# Substitutions in a nanobody designed against a *Rhizocola hellebori* anti-sigma factor antagonist

Target, the anti-sigma factor antagonist: MYVEAAIQAAHTASVRIVGELTFESVAEAREQLRALIDAGCRHLVVDIGRLDFCDSTGLGLLLQLRAELIDGAGCLELRGAHGQPRRILDITGAHILFTAAERHRTTSPATSSGRMGVGSH

Starting nanobody (VHH): DVQLQESGGGSVQAGGSLTLSCTASGLDFSSWTMGWYRQAPGKERELIATILPGGSRIYKDSVQGRFIITRDNTGDNTKSTVTLQMNRLKPEDTAVYYCNTRRSGGGNETWGQGTRVTVSS

This is the structural model for those sequences.
């Protein structure tokens, strides 16, 4: 398991989790995501498109950090869920918590590099 | 008490390189996060690079691949030096650069006094 993180704006960061997010591997992901939150990032975009496996500890980390970000008027978005991690999100009903990117208006497509989740306008 | 000393700022032409150094003293820093922020006139201070106690490094997108943060661990850990190697500098990198250290898991945060970097076109 390995994590790629980058700060994209003063309060926005992107994170890609590759491999497995489990009891044995969660500590590195926690450390990096925690550091971003501590540094003032409130909008975390977490790409799990290359995450092959997630156990309850891994899901628990994501839920815990999402709850903390919501308390601070931020959010955690998940993108690219597939395979076993998608099935865990579906079975637990957790996918609902990560899919709500609230957009209340027709949005301009002027967003730069990321058209990623910003398209959820 | 924790003290931070930055050095290495100055003026260079676009495309040049500079190395910033920050030495933290006064405590055992093995569990502390260290990093570099910058502030251009009229802008918020922004995190540009950080190195975690576990050795993971996180960069702002616009400096990734050009800037390299490293940490020198002396034998007794009562001093810790973090270095920011800045390559292929652009006029947009002109700012006051601040070293920061923060205890892992939250708590105290200490800032350096700042070192000015000016990049001429």
């Amino acid at each position: 398991m390995y994590v790629e993180a980058a700060i994209q704006a003063a309060h926005t960061a992107s994170v890609r989790i590759v491999g497995e997010l489990t009891f044995e591997s969660v500590a590195e992901a926690r450390e990096q995501l925690r550091a971003l939150i501590d540094a003032g990032c409130r909008h975390l975009v977490v790409d799990i498109g290359r995450l092959d496996f997630c156990d309850s500890t891994g899901l628990g980390l994501l839920l815990q950090l999402r709850a903390e970000l919501i308390d601070g008027a931020g959010c955690l978005e998940l993108r690219g869920a597939h395979g076993q991690p998608r099935r865990i999100l579906d079975i637990t009903g957790a996918h609902i918590l990560f899919t709500a990117a609230e957009r209340h208006r027709t949005t301009s497509p002027a967003t730069s590099s990321g058209r990623m989740g910003v398209g959820s306008h | 008490d924790v003290q931070l000393q930055e050095s290495g700022g100055g003026s260079v032409q676009a495309g040049g390189s500079l190395t910033l150094s920050c030495t933290a003293s006064g405590l055992d820093f093995s569990s502390w996060t260290m990093g570099w922020y910058r502030q251009a006139p009229g802008k918020e201070r922004e995190l540009i690079a950080t190195i975690l106690p576990g050795g993971s490094r996180i960069y702002k997108d616009s400096v990734q691949g050009r800037f390299i943060i490293t940490r020198d661990n002396t034998g007794d850990n009562t001093k810790s030096t973090v270095t920011l190697q800045m390559n292929r500098l652009k006029p947009e990198d002109t700012a006051v650069y601040y070293c920061n250290t923060r205890r892992s898991g939250g708590g105290n945060e200490t800032w350096g006094q700042g070192t000015r970097v000016t990049v001429s076109s």

Residues were numbered sequentially along each chain, not by an antibody scheme. All structures and binding effects were computed rather than measured, and may be mistaken.

The site comprised the target's N-terminal strand and a neighbouring helix. Initially, binder Tyr59 and Asp61 formed backbone hydrogen bonds with target Ile7, while binder Ile58 lay between strand and helix. Other CDR2 residues met the helix around target Glu31 and Gln32, and CDR3 reached target Asp38. Each round substituted binder residues in the parent, the best design up to that point.

## Round 1: Leu52Phe/Ser56Thr/Ile58Leu/Arg102Phe

This combination was inferior to the parent by the score and was dropped. It altered the binder's packing against target Glu31, Gln32 and Ala35 (Leu52), a hydrogen bond to Gln32 (Ser56), a largely hydrophobic contact (Ile58) and the positive charge beside Asp38 (Arg102). No reliable complex was predicted, and no single substitution could be blamed.

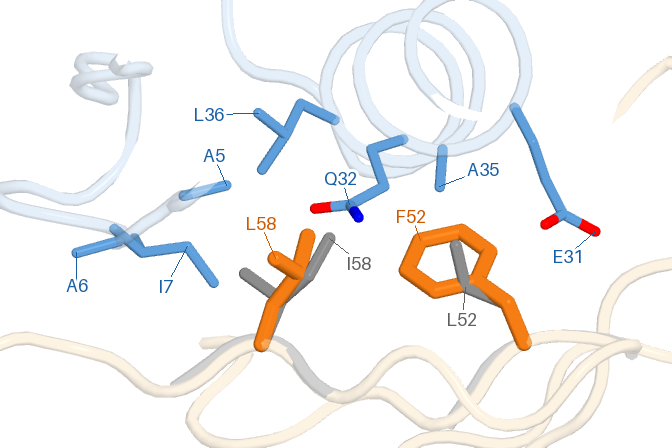
Ile58Leu and Leu52Phe overlaid on the parent pose near target Ile7, Gln32 and Leu36, with old side chains gray, new ones orange and target residues blue. The close-ups each come from a single predicted structure, whose polar contacts are dashed; the discussion ignores those that don't recur across predictions.

## Round 2: Gly54Asn

Gly54Asn scored as far inferior and was discarded. The backbone of this CDR2 glycine had hydrogen-bonded to target Glu31, whereas the variant had no dependable pose. Glycine is small and flexible, and this arrangement may have required either property.

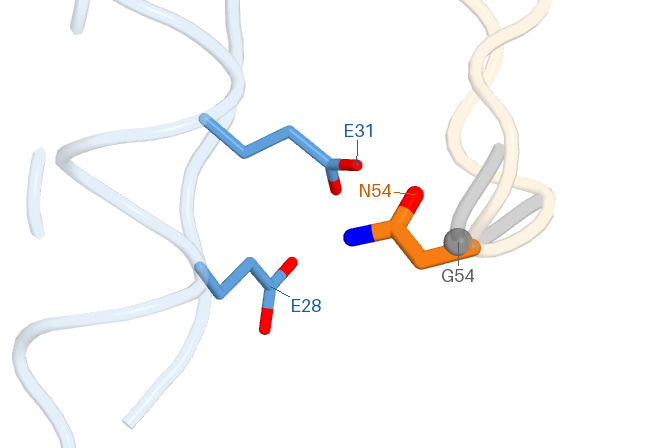
Gly54Asn overlaid on the parent pose beside target Glu28 and Glu31.

## Round 3: Gly54Asp

Aspartate at binder position 54 was also far inferior by the score, so glycine stayed. The placement was again uncertain. A carboxylate could have repelled target Glu31, although the result with neutral asparagine suggested that charge was not the whole explanation.

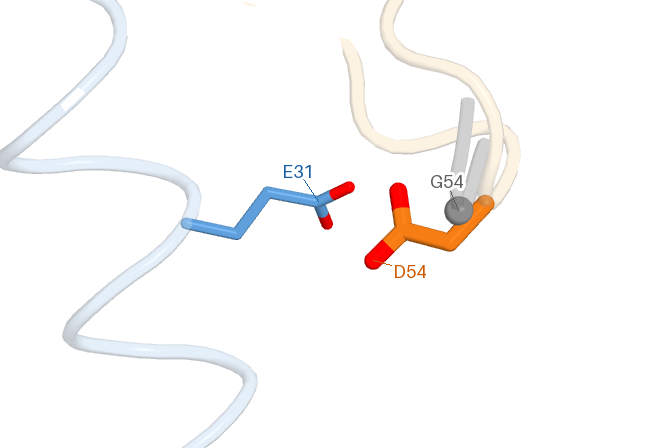
Gly54Asp overlaid on the parent pose beside target Glu31.

## Round 4: Arg57Lys

The score rated Arg57Lys inferior, and it was not kept. Binder Arg57 in CDR2 had no persistent target contact and lysine preserved its charge, so the contacts did not explain why the variant lacked a reliable pose.

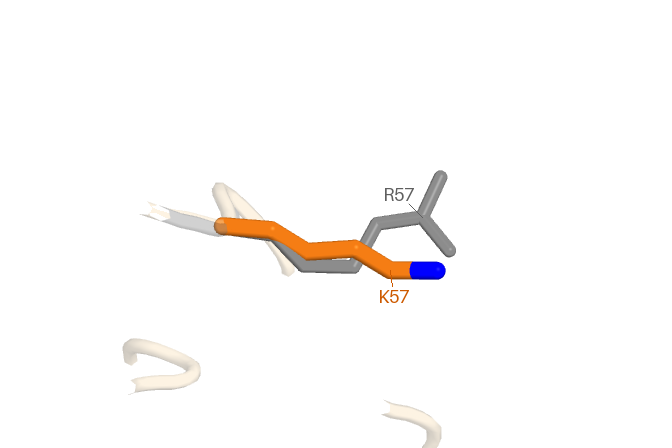
Arg57Lys overlaid on the parent pose, with no target residue near enough to draw.

## Round 5: Ser31Leu

Ser31Leu, in the binder's CDR1, was far inferior by the score and was set aside. The serine had not consistently touched the target, yet the variant could not be placed with confidence. Any effect of the larger, hydrophobic side chain was presumably indirect.

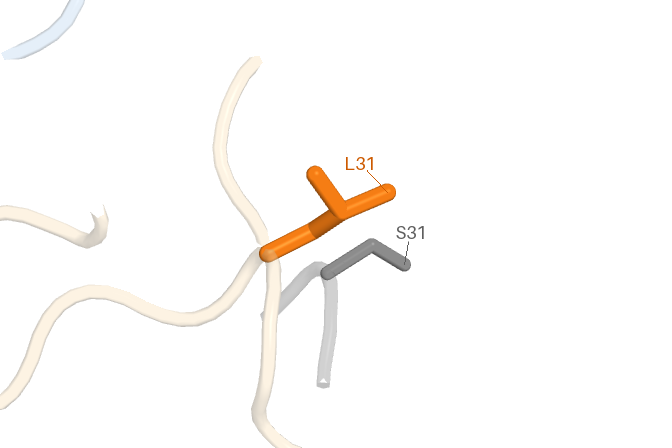
Ser31Leu, with no target residue within drawing range.

## Round 6: Gly54Pro

Gly54Pro scored as far inferior, leaving the parent unchanged. No dependable complex emerged. Proline restricts the backbone and lacks an amide hydrogen, and its result again suggested that the turn beside target Glu31 favored glycine in this pose.

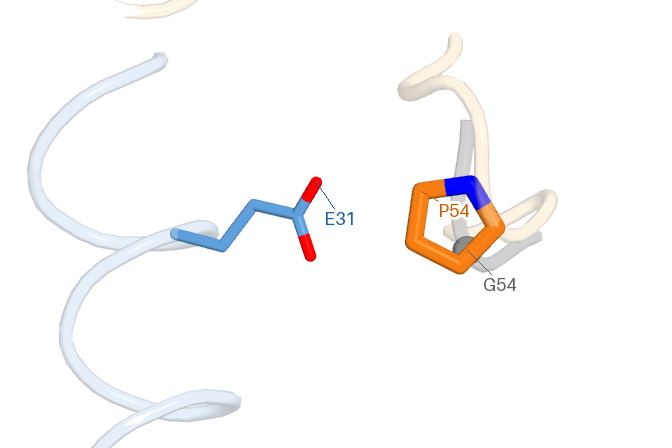
Gly54Pro beside target Glu31.

## Round 7: Arg102Gln

By the score, Arg102Gln was far inferior, and arginine was retained. This CDR3 residue had rested against target Asp38, and the glutamine variant had no well-defined pose. Loss of a long, positive side chain beside an acidic one was a plausible cause.

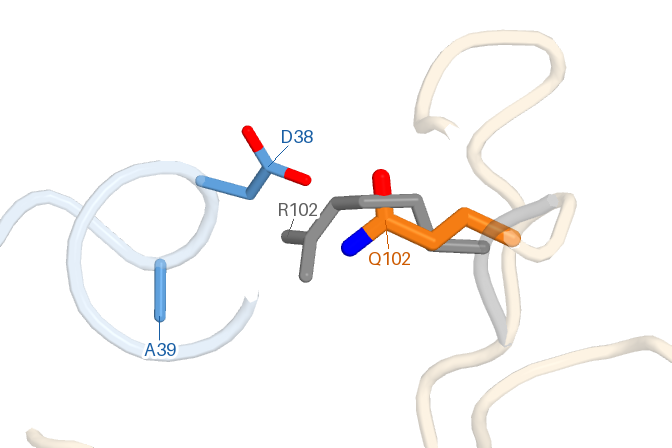
Arg102Gln overlaid on the parent pose near target Asp38 and Ala39.

## Round 8: Leu52Lys/Gly54Asn/Ser56Trp/Ile58Ser

These CDR2 substitutions together scored as far inferior and were dropped. They placed charge and bulk against the target helix and removed the hydrophobic side chain that had met target Ala5, Ile7 and Leu36. The pose was unresolved, and Gly54Asn alone had already produced a large decline.

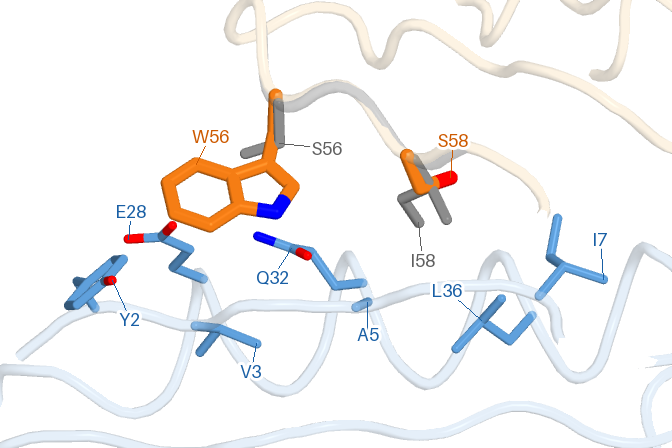
Ser56Trp and Ile58Ser overlaid on the parent pose near target Val3, Ile7, Gln32 and Leu36.

## Round 9: Thr33Asn

Thr33Asn was superior by the score and became the parent. In the binder's CDR1, threonine had made no lasting target contact, while asparagine just grazed target Ala35. Its amide could donate and accept hydrogen bonds, but so light a contact did not account for the gain.

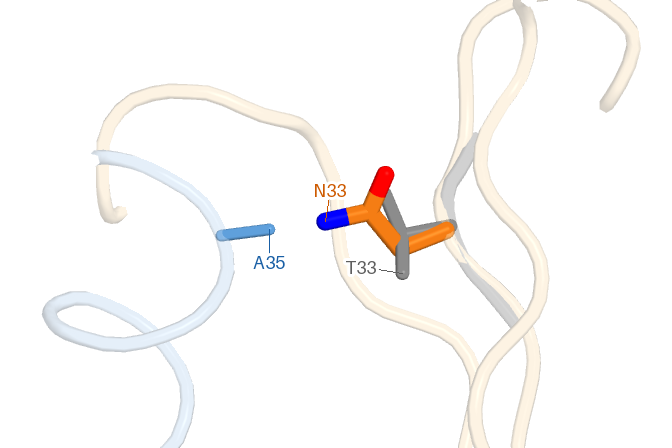
Thr33Asn near target Ala35, with the old binder overlaid on the new pose.

## Round 10: Asn33Ser/Ser56Ile/Ser104Val/Gly106Ser

The score judged this set far inferior, and it was discarded. It replaced the newly acquired binder Asn33 and removed the Ser56 hydroxyl near target Gln32. In CDR3, Ser104 had brushed target Arg34 and Asp38, and the Gly106 backbone had hydrogen-bonded to Asp38. Without a reliable pose, the effects could not be separated.

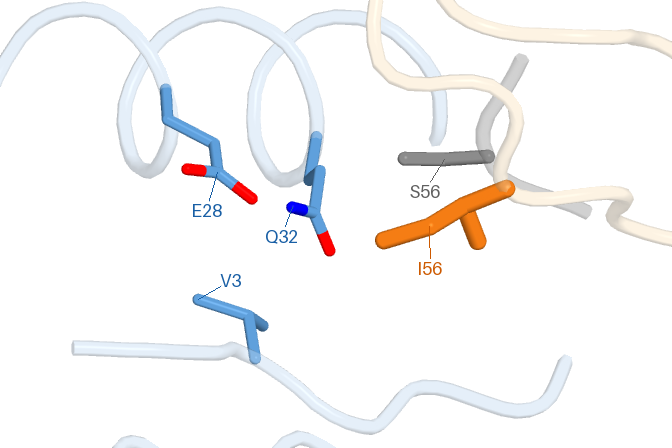
Ser56Ile near target Val3, Glu28 and Gln32.

## Round 11: Gly54Asn

In the Asn33 parent, Gly54Asn was again far inferior by the score and was not kept. Binder Gly54 now only skimmed target Glu31, yet the variant still had no dependable placement. This pointed to loop shape or crowding more than to a lost hydrogen bond.

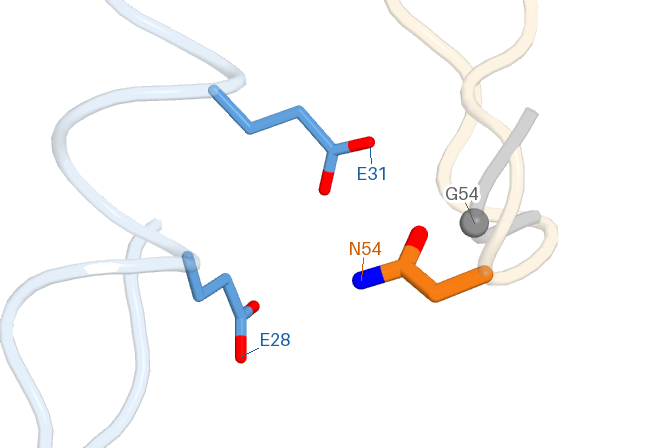
Gly54Asn near target Glu28 and Glu31.

## Round 12: Leu52Ser

Leu52Ser was far superior by the score and was carried forward. Binder Leu52 had lain against target Glu31, Gln32 and Ala35; serine instead hydrogen-bonded to Glu28, and the pose shifted. Binder Asn33 gained hydrogen bonds to target Glu31 and Gln32, and binder Ser56 exchanged its bond to Gln32 for one to the target Val3 backbone. Binder Arg102 lost its packing against target Asp38, and binder Gly105 its backbone bond to that residue. A small hydroxyl side chain apparently suited this acidic helix face better than leucine, letting neighbouring polar groups find partners.

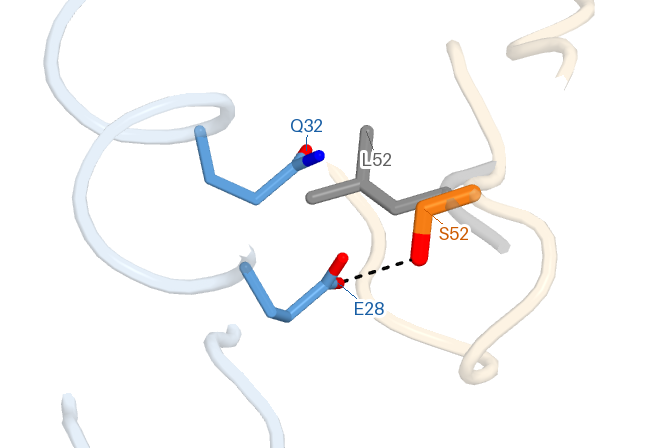
Leu52Ser near target Glu28 and Gln32, with the old binder overlaid on the new pose.

## Round 13: Ser52Ala

Ser52Ala scored as inferior, so serine stayed. Alanine made only glancing contact with target Glu28 and Gln32 and could not hydrogen-bond to Glu28. The bond from binder Asn33 to target Glu31 also disappeared. Because only a hydroxyl was removed, small size alone seemed insufficient here.

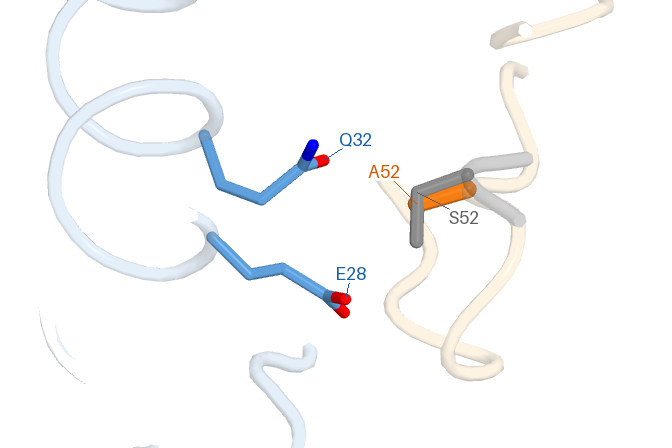
Ser52Ala near target Glu28 and Gln32.

## Round 14: Ile58Phe

By the score, Ile58Phe was far inferior, and it was dropped. Isoleucine had packed against target Ile7 and Leu36; phenylalanine also reached Ala5 and Gln32. The pose moved, bringing binder Tyr37, Leu47 and Thr50 to target Ala39 but breaking the bonds from binder Asn33 and Ser52 to the helix. The ring was probably too bulky to coexist with that polar network.

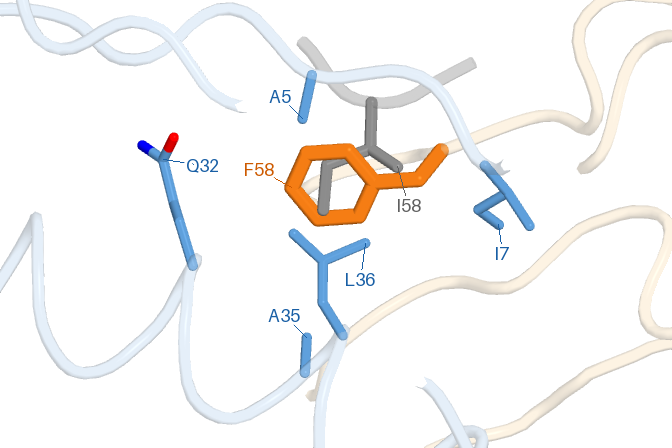
Ile58Phe among target Ala5, Ile7, Gln32, Ala35 and Leu36.

## Round 15: Ser56Ile/Gly105Arg/Gly106Thr/Glu109Gln

This variant was far inferior by the score and was set aside. Binder Ser56 had hydrogen-bonded to target Glu28 and the Val3 backbone, whereas isoleucine lay against Glu31, Gln32 and Ala35 in a displaced pose. Binder position 105 traded a backbone bond to target Glu31 for one to Asp38 and added a salt bridge with Glu68. Binder Thr106 and Gln109 had no persistent target contact. The helix bonds of binder Asn33 and Ser52 were again lost, which probably outweighed the new contacts, though no substitution was isolated.

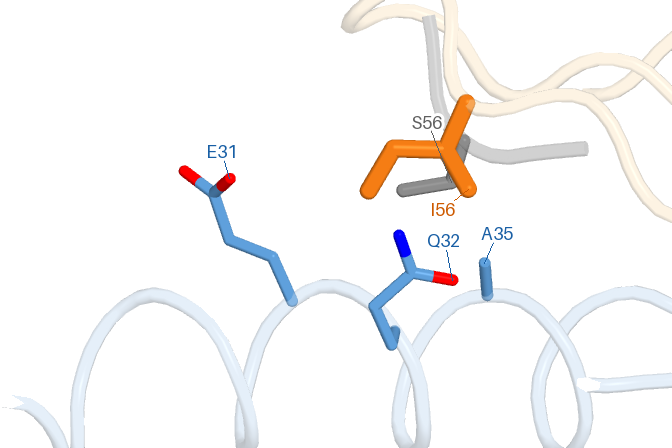
Ser56Ile near target Glu31, Gln32 and Ala35, with the old binder overlaid on the new pose.

## Round 16: Phe29Ser

Phe29Ser was about equivalent to the parent by the score and was not adopted. Neither side chain at this CDR1 position engaged the target consistently, in keeping with the lack of effect.

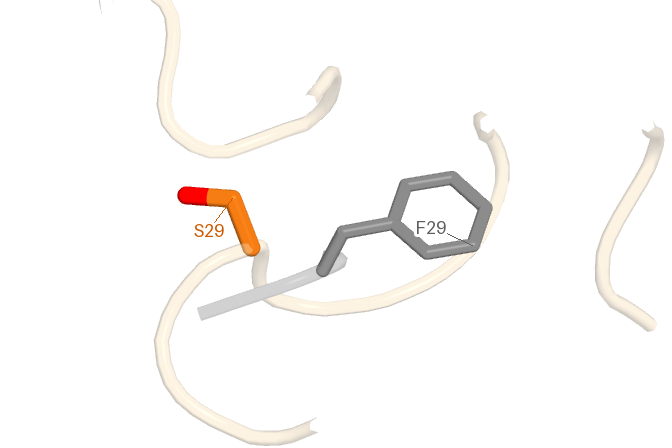
Phe29Ser, with no target residue close enough to show.

## Round 17: Gly54Asn/Arg57Lys/Ser104Val/Gly106Thr

The combination scored as superior and became the parent. Binder Gly54 had grazed target Tyr2, whereas asparagine packed against Glu28. Binder Lys57 kept arginine's backbone hydrogen bonds to target Val3 and Ala5. In CDR3, Val104 made fuller contact with target Glu31 than serine had, while Thr106 lost glycine's faint contact with it. Binder Leu47 additionally met target Ala39.

None of the substitutions could be credited individually. Each had appeared in an inferior variant, and the pose established by Leu52Ser may have made room for Asn54.

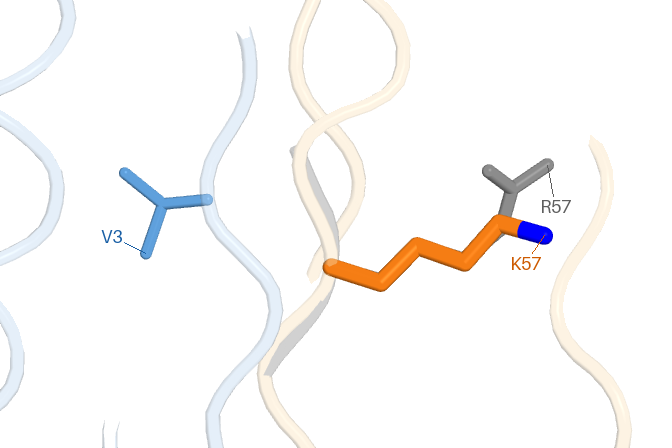
Arg57Lys beside target Val3.

## Best design and preferences of the target

The best design carried Thr33Asn/Leu52Ser/Gly54Asn/Arg57Lys/Ser104Val/Gly106Thr. It was far superior to the starting nanobody by the score, and its interface was predicted with confidence.

Its sequence: DVQLQESGGGSVQAGGSLTLSCTASGLDFSSWNMGWYRQAPGKERELIATISPNGSKIYKDSVQGRFIITRDNTGDNTKSTVTLQMNRLKPEDTAVYYCNTRRVGTGNETWGQGTRVTVSS

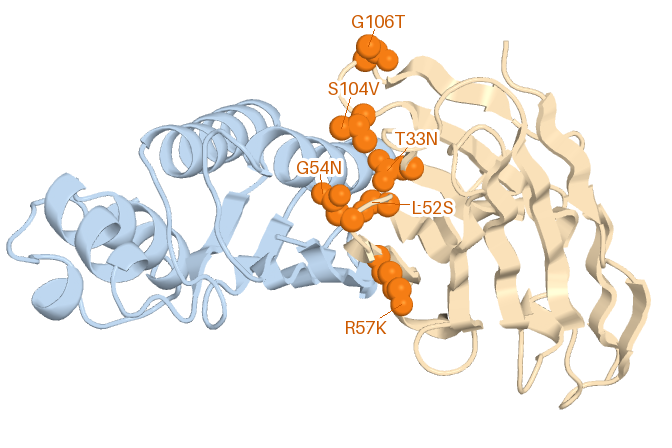
The complete final complex, with the target pale blue, the binder pale orange and side chains differing from the start as orange spheres.

Along the target strand, the predictions favored backbone pairing of binder residues 57, 59 and 61 with Val3, Ala5 and Ile7. Beside this, they favored moderately sized aliphatic side chains: binder Ile58 against target Ala5, Ile7 and Leu36, and binder Leu47 against Ile7 and Ala39.

On the acidic helix, they favored compact hydrogen-bonding side chains: binder Ser52 and Ser56 for target Glu28, and binder Asn33 for Glu31 and Gln32. A positive side chain was preferred at binder position 102, where arginine formed salt bridges with target Glu31 and Asp38 in the best model.

The predictions disfavored an aromatic ring at binder position 58, loss of the hydroxyl at 52, leucine at 31 and, less certainly, hydrophobic replacement of Ser56. Replacing Gly54 was tolerated only after the pose had shifted, and in combination with other substitutions. Overall, extra contacts did not improve predicted binding when they came at the cost of the hydrogen bonds to target Glu28, Glu31 and Gln32.